Helical minibinder contacts with a DUF3108 protein

The target was a DUF3108 domain-containing protein from Myxococcales, possibly a single domain of it. Its binding site was a surface of β-strands and neighbouring loops, with exposed nonpolar side chains among polar and charged ones.

Target sequence: MHTRRAIHHRSWSGLSLLAPLLASAALGCNQPPPPGSSGTVGDDETEADTDGETTDPSTSDGTDEPDTSDTEDTDATTTDPDDTDDTSDTSDTGEFDDTLYPLADGATWTYIAKNTNGQVLGMEIVNTTEIDWEGETAWMIVDNINAKGEWTESVIVRDGTLSSRVHKEIKSDSGTVMIVDYDPGFARVDDSWDTVDFSEEFFYDRTEYDGNGLNPSVEARAHIFTVKAVNEKITVPAGTFDCVQVERVRSAGGAAGEIVVSWYAYGVGKIREERPADSRIEELASVSLPGGVDLP

Starting binder sequence: MKKKKKDKSSSEKIEEAEEVLEDFFEEEKGLSNSEFYQKLQRKVNKMIKEKKLTQEEVAEFVKIIKKYLKKRKK

Computed backbone of the complex, before any changes:
Amino acid sequence: MHTRRAIHHRSWSGLSLLAPLLASAALGCNQPPPPGSSGTVGDDETEADTDGETTDPSTSDGTDEPDTSDTEDTDATTTDPDDTDDTSDTSDTGEFDDTLYPLADGATWTYIAKNTNGQVLGMEIVNTTEIDWEGETAWMIVDNINAKGEWTESVIVRDGTLSSRVHKEIKSDSGTVMIVDYDPGFARVDDSWDTVDFSEEFFYDRTEYDGNGLNPSVEARAHIFTVKAVNEKITVPAGTFDCVQVERVRSAGGAAGEIVVSWYAYGVGKIREERPADSRIEELASVSLPGGVDLP
Amino acid sequence: MKKKKKDKSSSEKIEEAEEVLEDFFEEEKGLSNSEFYQKLQRKVNKMIKEKKLTQEEVAEFVKIIKKYLKKRKK
Repeated sequence: MHTRRAIHHRSWSGLSLLAPLLASAALGCNQPPPPGSSGTVGDDETEADTDGETTDPSTSDGTDEPDTSDTEDTDATTTDPDDTDDTSDTSDTGEFDDTLYPLADGATWTYIAKNTNGQVLGMEIVNTTEIDWEGETAWMIVDNINAKGEWTESVIVRDGTLSSRVHKEIKSDSGTVMIVDYDPGFARVDDSWDTVDFSEEFFYDRTEYDGNGLNPSVEARAHIFTVKAVNEKITVPAGTFDCVQVERVRSAGGAAGEIVVSWYAYGVGKIREERPADSRIEELASVSLPGGVDLP
Repeated sequence: MKKKKKDKSSSEKIEEAEEVLEDFFEEEKGLSNSEFYQKLQRKVNKMIKEKKLTQEEVAEFVKIIKKYLKKRKK
């Protein structure tokens, strides 16, 4: 009869269509001044606004770096022993063995955040939901409450071995506070990062809108990722893992020079993250991956 | 001198936190995923701060949270 499926543009991002504007004429935001342009570096304001980088979408998304994965395998060096031990059960490990970012509907990571003195700052719970994003499979990440009581909903896509964020919304009890689009995407992690001193630079445009999807402000940004170590054993509350250590440096855009260091284990995700400018450390305390590991 | 009055043991703190979690999971089970997780994180971090949980106590609390999250997914 007439049961039609018209074009769907019902991605989760349909919310960006509610669309008020940011002050679109704020050109200075597009090529932000060098770091040091503010005396409030690392301040609450920075955390709330520059989600991307001081608050790093994954970190301010809650330390949701679990949306970034782990590294083992192919490390001709240590993967041999750990891989062997890890592959004791094919049904439990095969699905995510070769990724640093296990993305599955219902995947959940929990991190303990602490400062460099070891004082507990809180817990971050990162949850993943599979969604349709512009006709393709993607994952929505819910995490992270900032100091203002706002939380983050992000969209991660995978292109081959690369996982990237393409969209983010900051929400409050009163509705959407900010919408951000990343074009072509804010690179998070690449499963092929298995060689010490490998380095790659990624570029994207960050378009920020107010909570009504209006007043766009565009900023060009870039990050350099460098593999600092492979097969490094890292012990955290969730266990001990052979990790790839990756340094991310913002090479262009606001707060250029900012550093985030992350450790990933293949089949598990991010094990630990350090943000030196914020004196903040986050360590994996548990993970539950449908079709994958369930740790501890 | 071994003073220890009023101070709750780790197991008592965790037991109280679990009671709060159980009520939370029942009361909020109808929420969307997004609303649920942001409220869960607020609740958990408030308890961590108020009960002054140590890193070891938080790690134990994480195991309990994980148990309830698995039930919710089912």

All structures and binding outcomes here came from computation, and none was measured.

The 74-residue binder met the site with its second and third helices, and every residue numbered above 100 belongs to the target. Helix 2 lay across target M123, I125, I145 and W151, while helix 3 ran from I112 to D294. Each new design was made from the working design, the best so far, and compared with it.

In the presence of Y37A, Q38M, Q41R and K70R, predicted binding was greatly diminished. On helix 2, Y37 had rested against target I125 and N127 and hydrogen-bonded to the latter, whereas alanine only grazed N127. M38 kept W151 but lost I145. R41 preserved the hydrogen bond to the I125 backbone, and R70 the salt bridge to D294. The binder shifted, and although removal of the aromatic ring was a plausible cause, no mutation could be blamed alone.

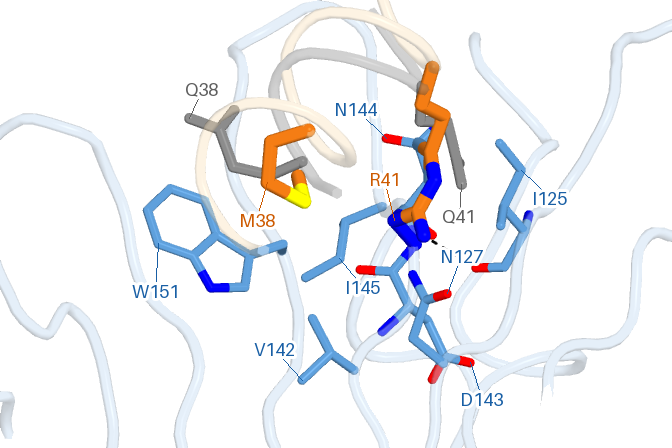
Binder mutations Q41R and Q38M near target I125, I145 and W151, with old side chains gray, new ones orange and target residues blue. Each close-up shows one of several predicted models, with close polar atoms joined by dashes; only those that persist from model to model count as bonds in the text.

For K66I, the computed call was much worse. On helix 3, K66 had formed a salt bridge with target D294 and hydrogen bonds to the backbone of V287 and L295. Isoleucine can do neither, and simply leaned against S286. The loss suggested that this spot needed a charged hydrogen-bond donor.

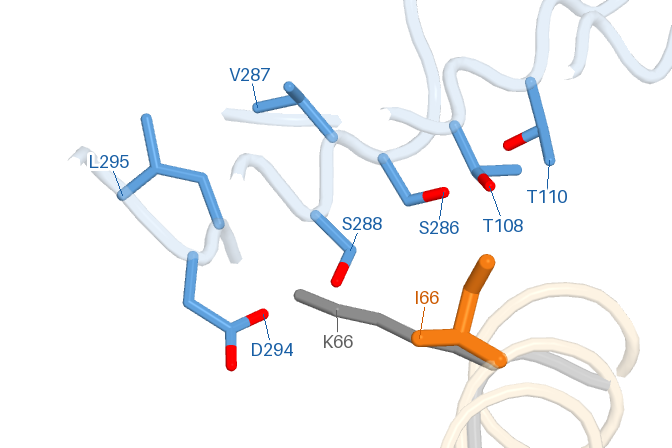
K66I beside target S286, V287, D294 and L295.

For K66L, the predicted verdict was unfavorable. Leucine likewise traded the polar interactions of lysine for contact with target S286, and distant hydrogen bonds from binder N33 and Y37 also disappeared. The penalty was smaller than with isoleucine, perhaps because leucine sits more easily in a helix.

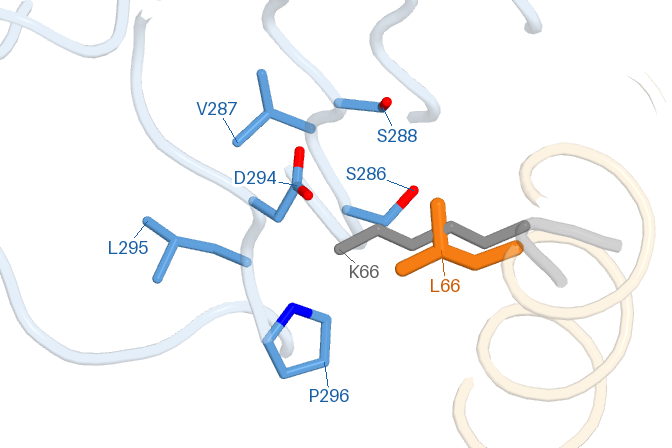
K66L with target S286, V287, D294 and L295.

Judged against the working design, the variant with S34K, E35D, V62I and K73R had a predicted hold that was neither firmer nor looser. K34 replaced serine's hydrogen bonds to target W151 and E153 with a salt bridge to E153 and contact with V142. The larger I62 added I112 to valine's partners, T110, M123 and A285, while D35 and R73 made no lasting contact. The binder moved and N33 lost its hydrogen bonds, so gains and losses may have cancelled.

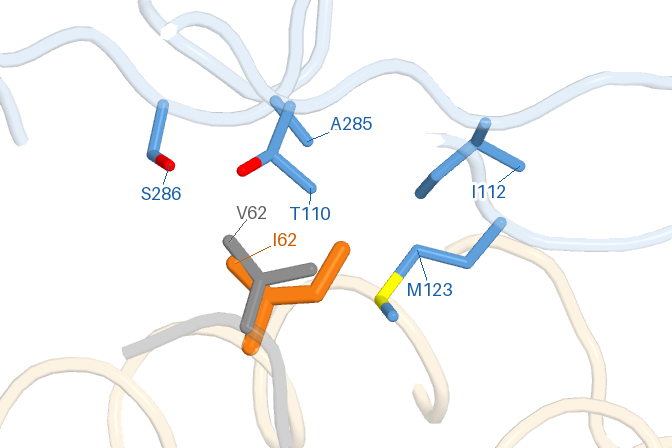
V62I among target T110, I112, M123 and A285.

With Q38M alone, modelled binding appeared unaffected. Methionine lay against target I145 and W151 as glutamine had, despite a shift in the binder's position. The amide was evidently dispensable, and this mutation by itself did not account for the first design's large loss.

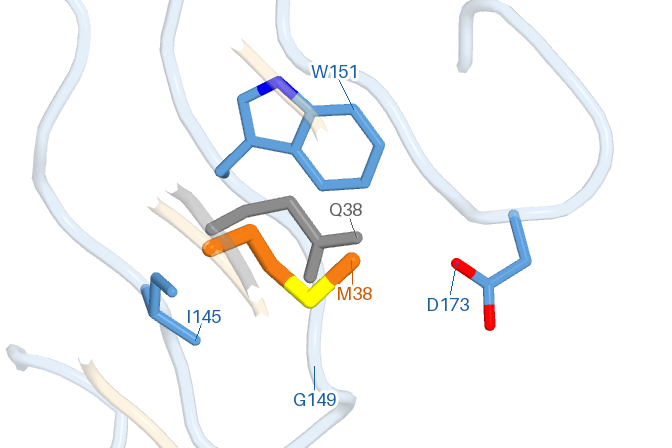
Q38M next to target I145 and W151.

The computed call on E35L, R42Y, Q55N and K66W was much worse. On helix 2, R42 had paired with target D173 and hydrogen-bonded to the G149 backbone, but tyrosine merely brushed I145. W66 spread over S286 to S288, L295 and P296 without lysine's polar bonds. N55 found the backbone of G118 and V120, and L35 stayed clear of the target. The binder shifted, and the new contacts apparently could not repay the lost salt bridges.

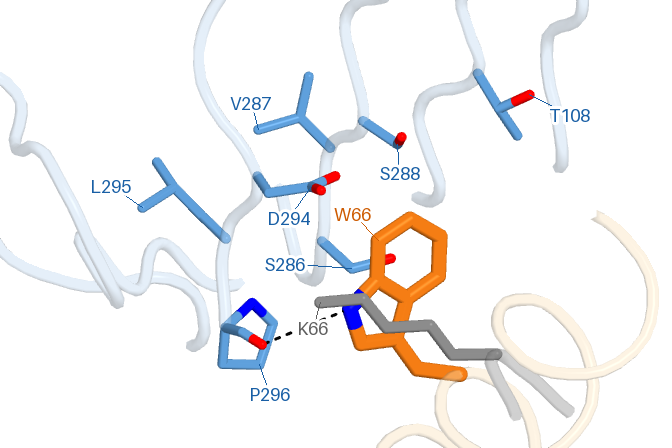
K66W against target S286, V287, S288, L295 and P296.

The predicted verdict on V62T was neutral. Threonine resembles valine in shape, with a hydroxyl replacing a methyl. It kept target A285 but lost T110 and M123 as the binder shifted, which suggested some tolerance for looser packing at this point on helix 3.

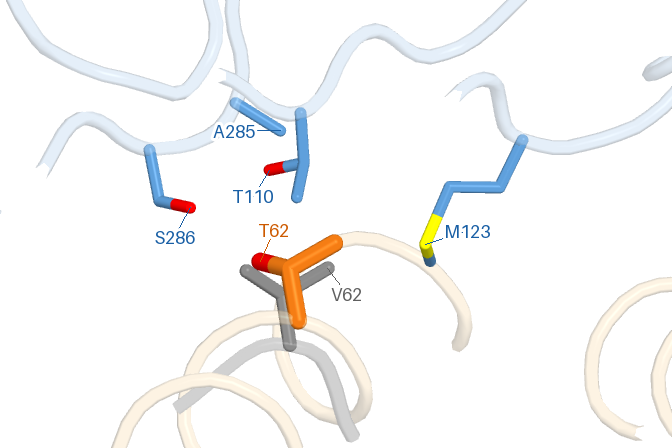
V62T near target T110, M123 and A285.

Judged against the working design, the Q41N variant had a firmer predicted hold. In helix 2, glutamine had hydrogen-bonded to the backbone of target I125 while touching E124, N144 and I145. Asparagine, one methylene shorter, kept that bond and settled against I125 itself. Binder V58 gained contact with V120 and I65 with I125, although hydrogen bonds from N33 to T129 and from Y37 to N127 were lost. The shorter amide may have let the helices seat more closely. This became the working design.

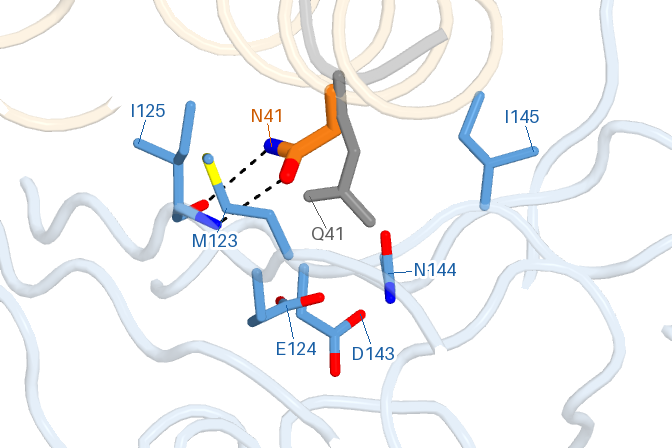
Q41N beside target E124, I125, N144 and I145.

In the presence of S34T, Y37G, L53I and K66Q, predicted binding fell sharply. No reliable bound arrangement emerged, so the new contacts could not be read. Glycine removed the ring that had covered target I125 and N127 and tends to weaken helices, while glutamine lacked the charge to pair with D294. Either seemed a likelier cause than the conservative changes at position 34 and loop position 53.

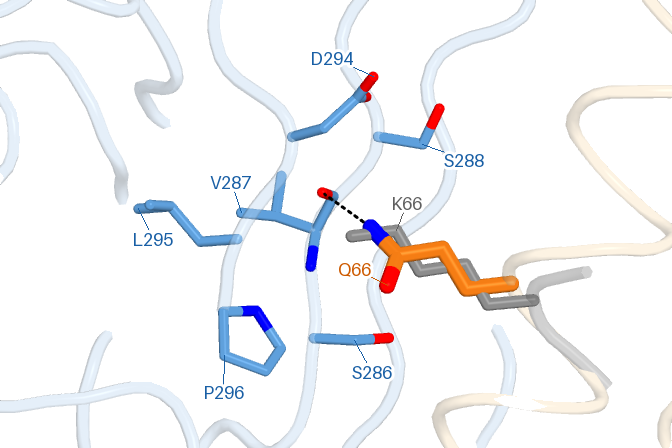
K66Q with target V287, D294 and L295.

For R42Y, V44Y, N45L and V62W, the computed call was much worse, and the binder could not be placed with confidence. The mutations removed the groups that had bonded to target D173 and to the backbone of G149 and M123. They also put large rings where valines had fitted against M123. Crowding and lost polar bonds were both possible explanations.

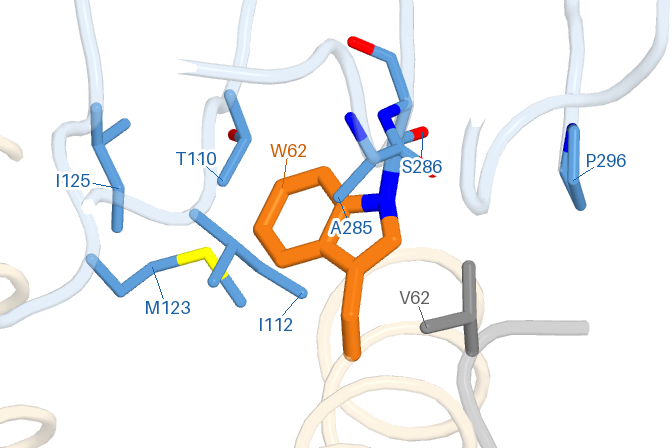
V62W amid target T110, I112, M123 and A285.

Taking Q38E, I48V, V58F and L69E together, the predicted verdict was unfavorable. E38 still touched target W151 but brought a negative charge close to D173. V48 kept isoleucine's contacts with G122 and M123, and E69 only skimmed the surface. F58 added Y111 and M123 to valine's partners, while binder V62 lost M123. Charge repulsion or competition for space may have outweighed the wider contact.

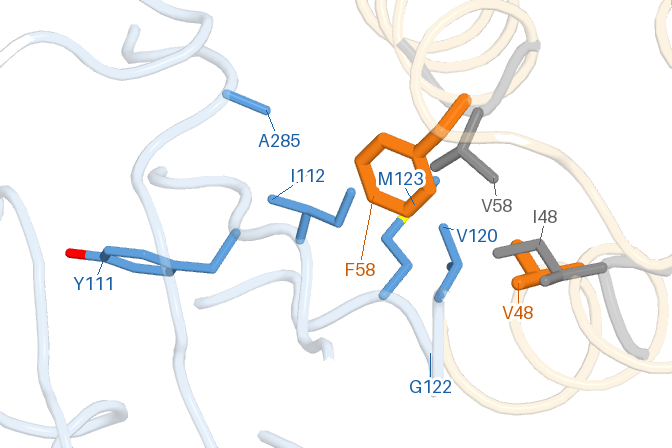
V58F and I48V near target Y111, I112, V120, G122 and M123.

Against the working design, the variant with S34I, Y37F, Q55Y and V58T was predicted to hold more firmly. I34 exchanged a hydrogen bond to target E153 for nonpolar contact with M140 and V142. F37 kept the ring against I125 and N127, where tyrosine's hydroxyl had already stopped bonding. On helix 3, Q55 had rested only on V120, whereas Y55 also reached I112, K114 and P237 and hydrogen-bonded to E283. T58 kept I112 but released V120. Better coverage at positions 34 and 55 probably helped, though neither was tested alone. All four mutations joined Q41N in the working design.

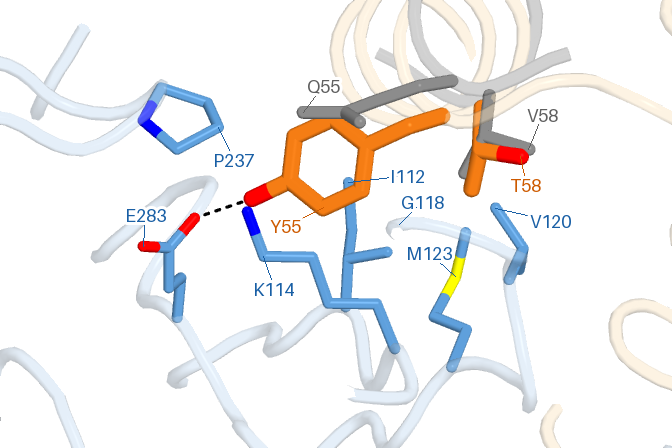
Q55Y and V58T with target I112, K114, V120, P237 and E283.

With N33R, I34Q, Y55F and A59S, modelled binding appeared unchanged. R33 gained a salt bridge to target D105 and hydrogen bonds to T128 and T129, and Q34 kept M140 and V142. F55 preserved the ring contacts but lost the bond to E283, while S59 drew back from P237. Either the tyrosine hydroxyl mattered little or arginine made up for it.

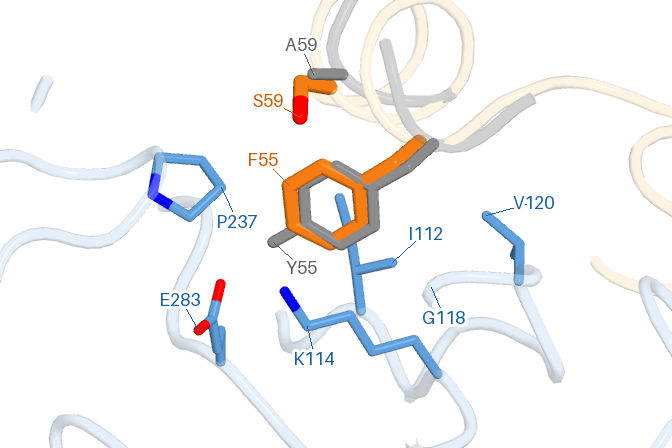
Y55F and A59S near target I112, K114, P237 and E283.

For F61L, the computed call was no difference. Both side chains made only glancing contact with target M123 from helix 3. The binder shifted, with I48 regaining G122 and I65 regaining I125, but to no net benefit.

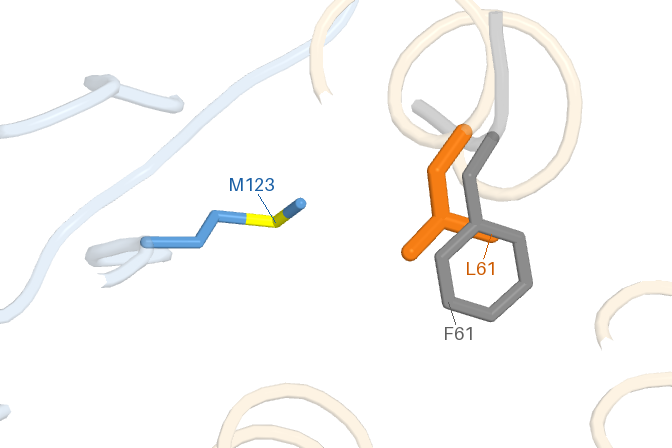
F61L beside target M123.

For L40A, N45Y, K49E and A59L, the predicted verdict was unfavorable. A40 was too short to keep leucine's contact with target I125. Binder N45 had touched target T40 and hydrogen-bonded to the M123 backbone, whereas tyrosine only grazed L121. E49 made no steady contact, and L59 added I112 to P237. The losses along helix 2 probably exceeded that gain.

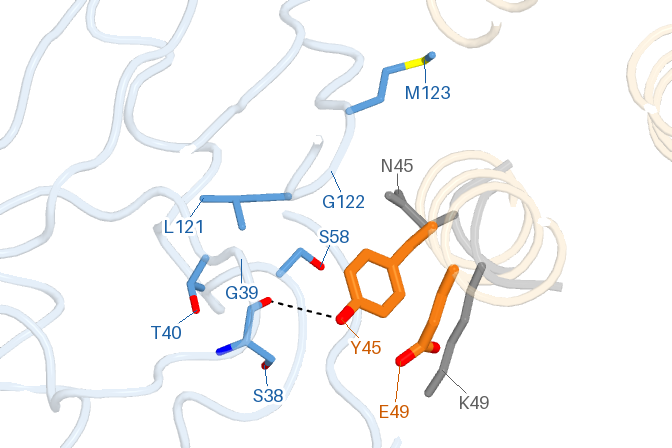
N45Y and K49E near target G39, T40, L121 and M123.

The best design overall carried S34I, Y37F, Q41N, Q55Y and V58T. It had a confidently modelled interface and was predicted to bind better than the starting binder.

Final binder sequence: MKKKKKDKSSSEKIEEAEEVLEDFFEEEKGLSNIEFFQKLNRKVNKMIKEKKLTYEETAEFVKIIKKYLKKRKK

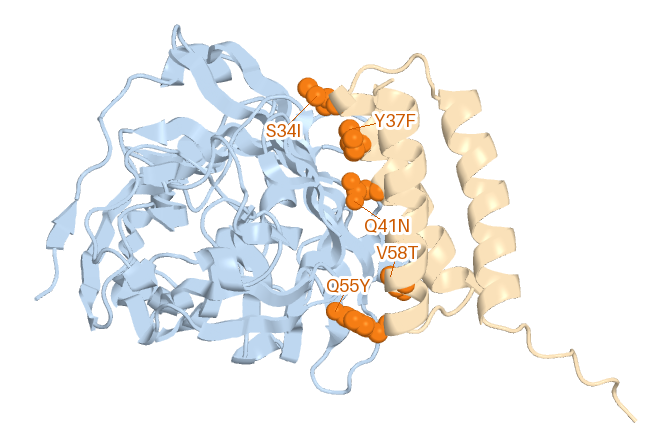
The final complex, with the target pale blue, the binder pale orange and side chains that differ from the start as orange spheres.

The predictions favored a nonpolar core over target M123 and I125, supplied by binder L40, V44, I48, V62 and I65 and held in place by polar side chains. The best-isolated preferences were for lysine at binder position 66, facing D294 and the nearby backbone, and for a short amide at 41, bonding to the I125 backbone. Evidence from combined mutations also favored arginine at 42 for D173, asparagine at 45 for the M123 backbone, aromatic rings at 37 and 55, and a side chain at 34 that reached M140 and V142. Modest changes were tolerated at 38, 61 and 62. The predictions argued most clearly against nonpolar replacements for K66 and, less directly, against shrinking positions 37 or 40, placing an acid at 38, or putting bulky rings at 42, 44, 45, 58 or 62.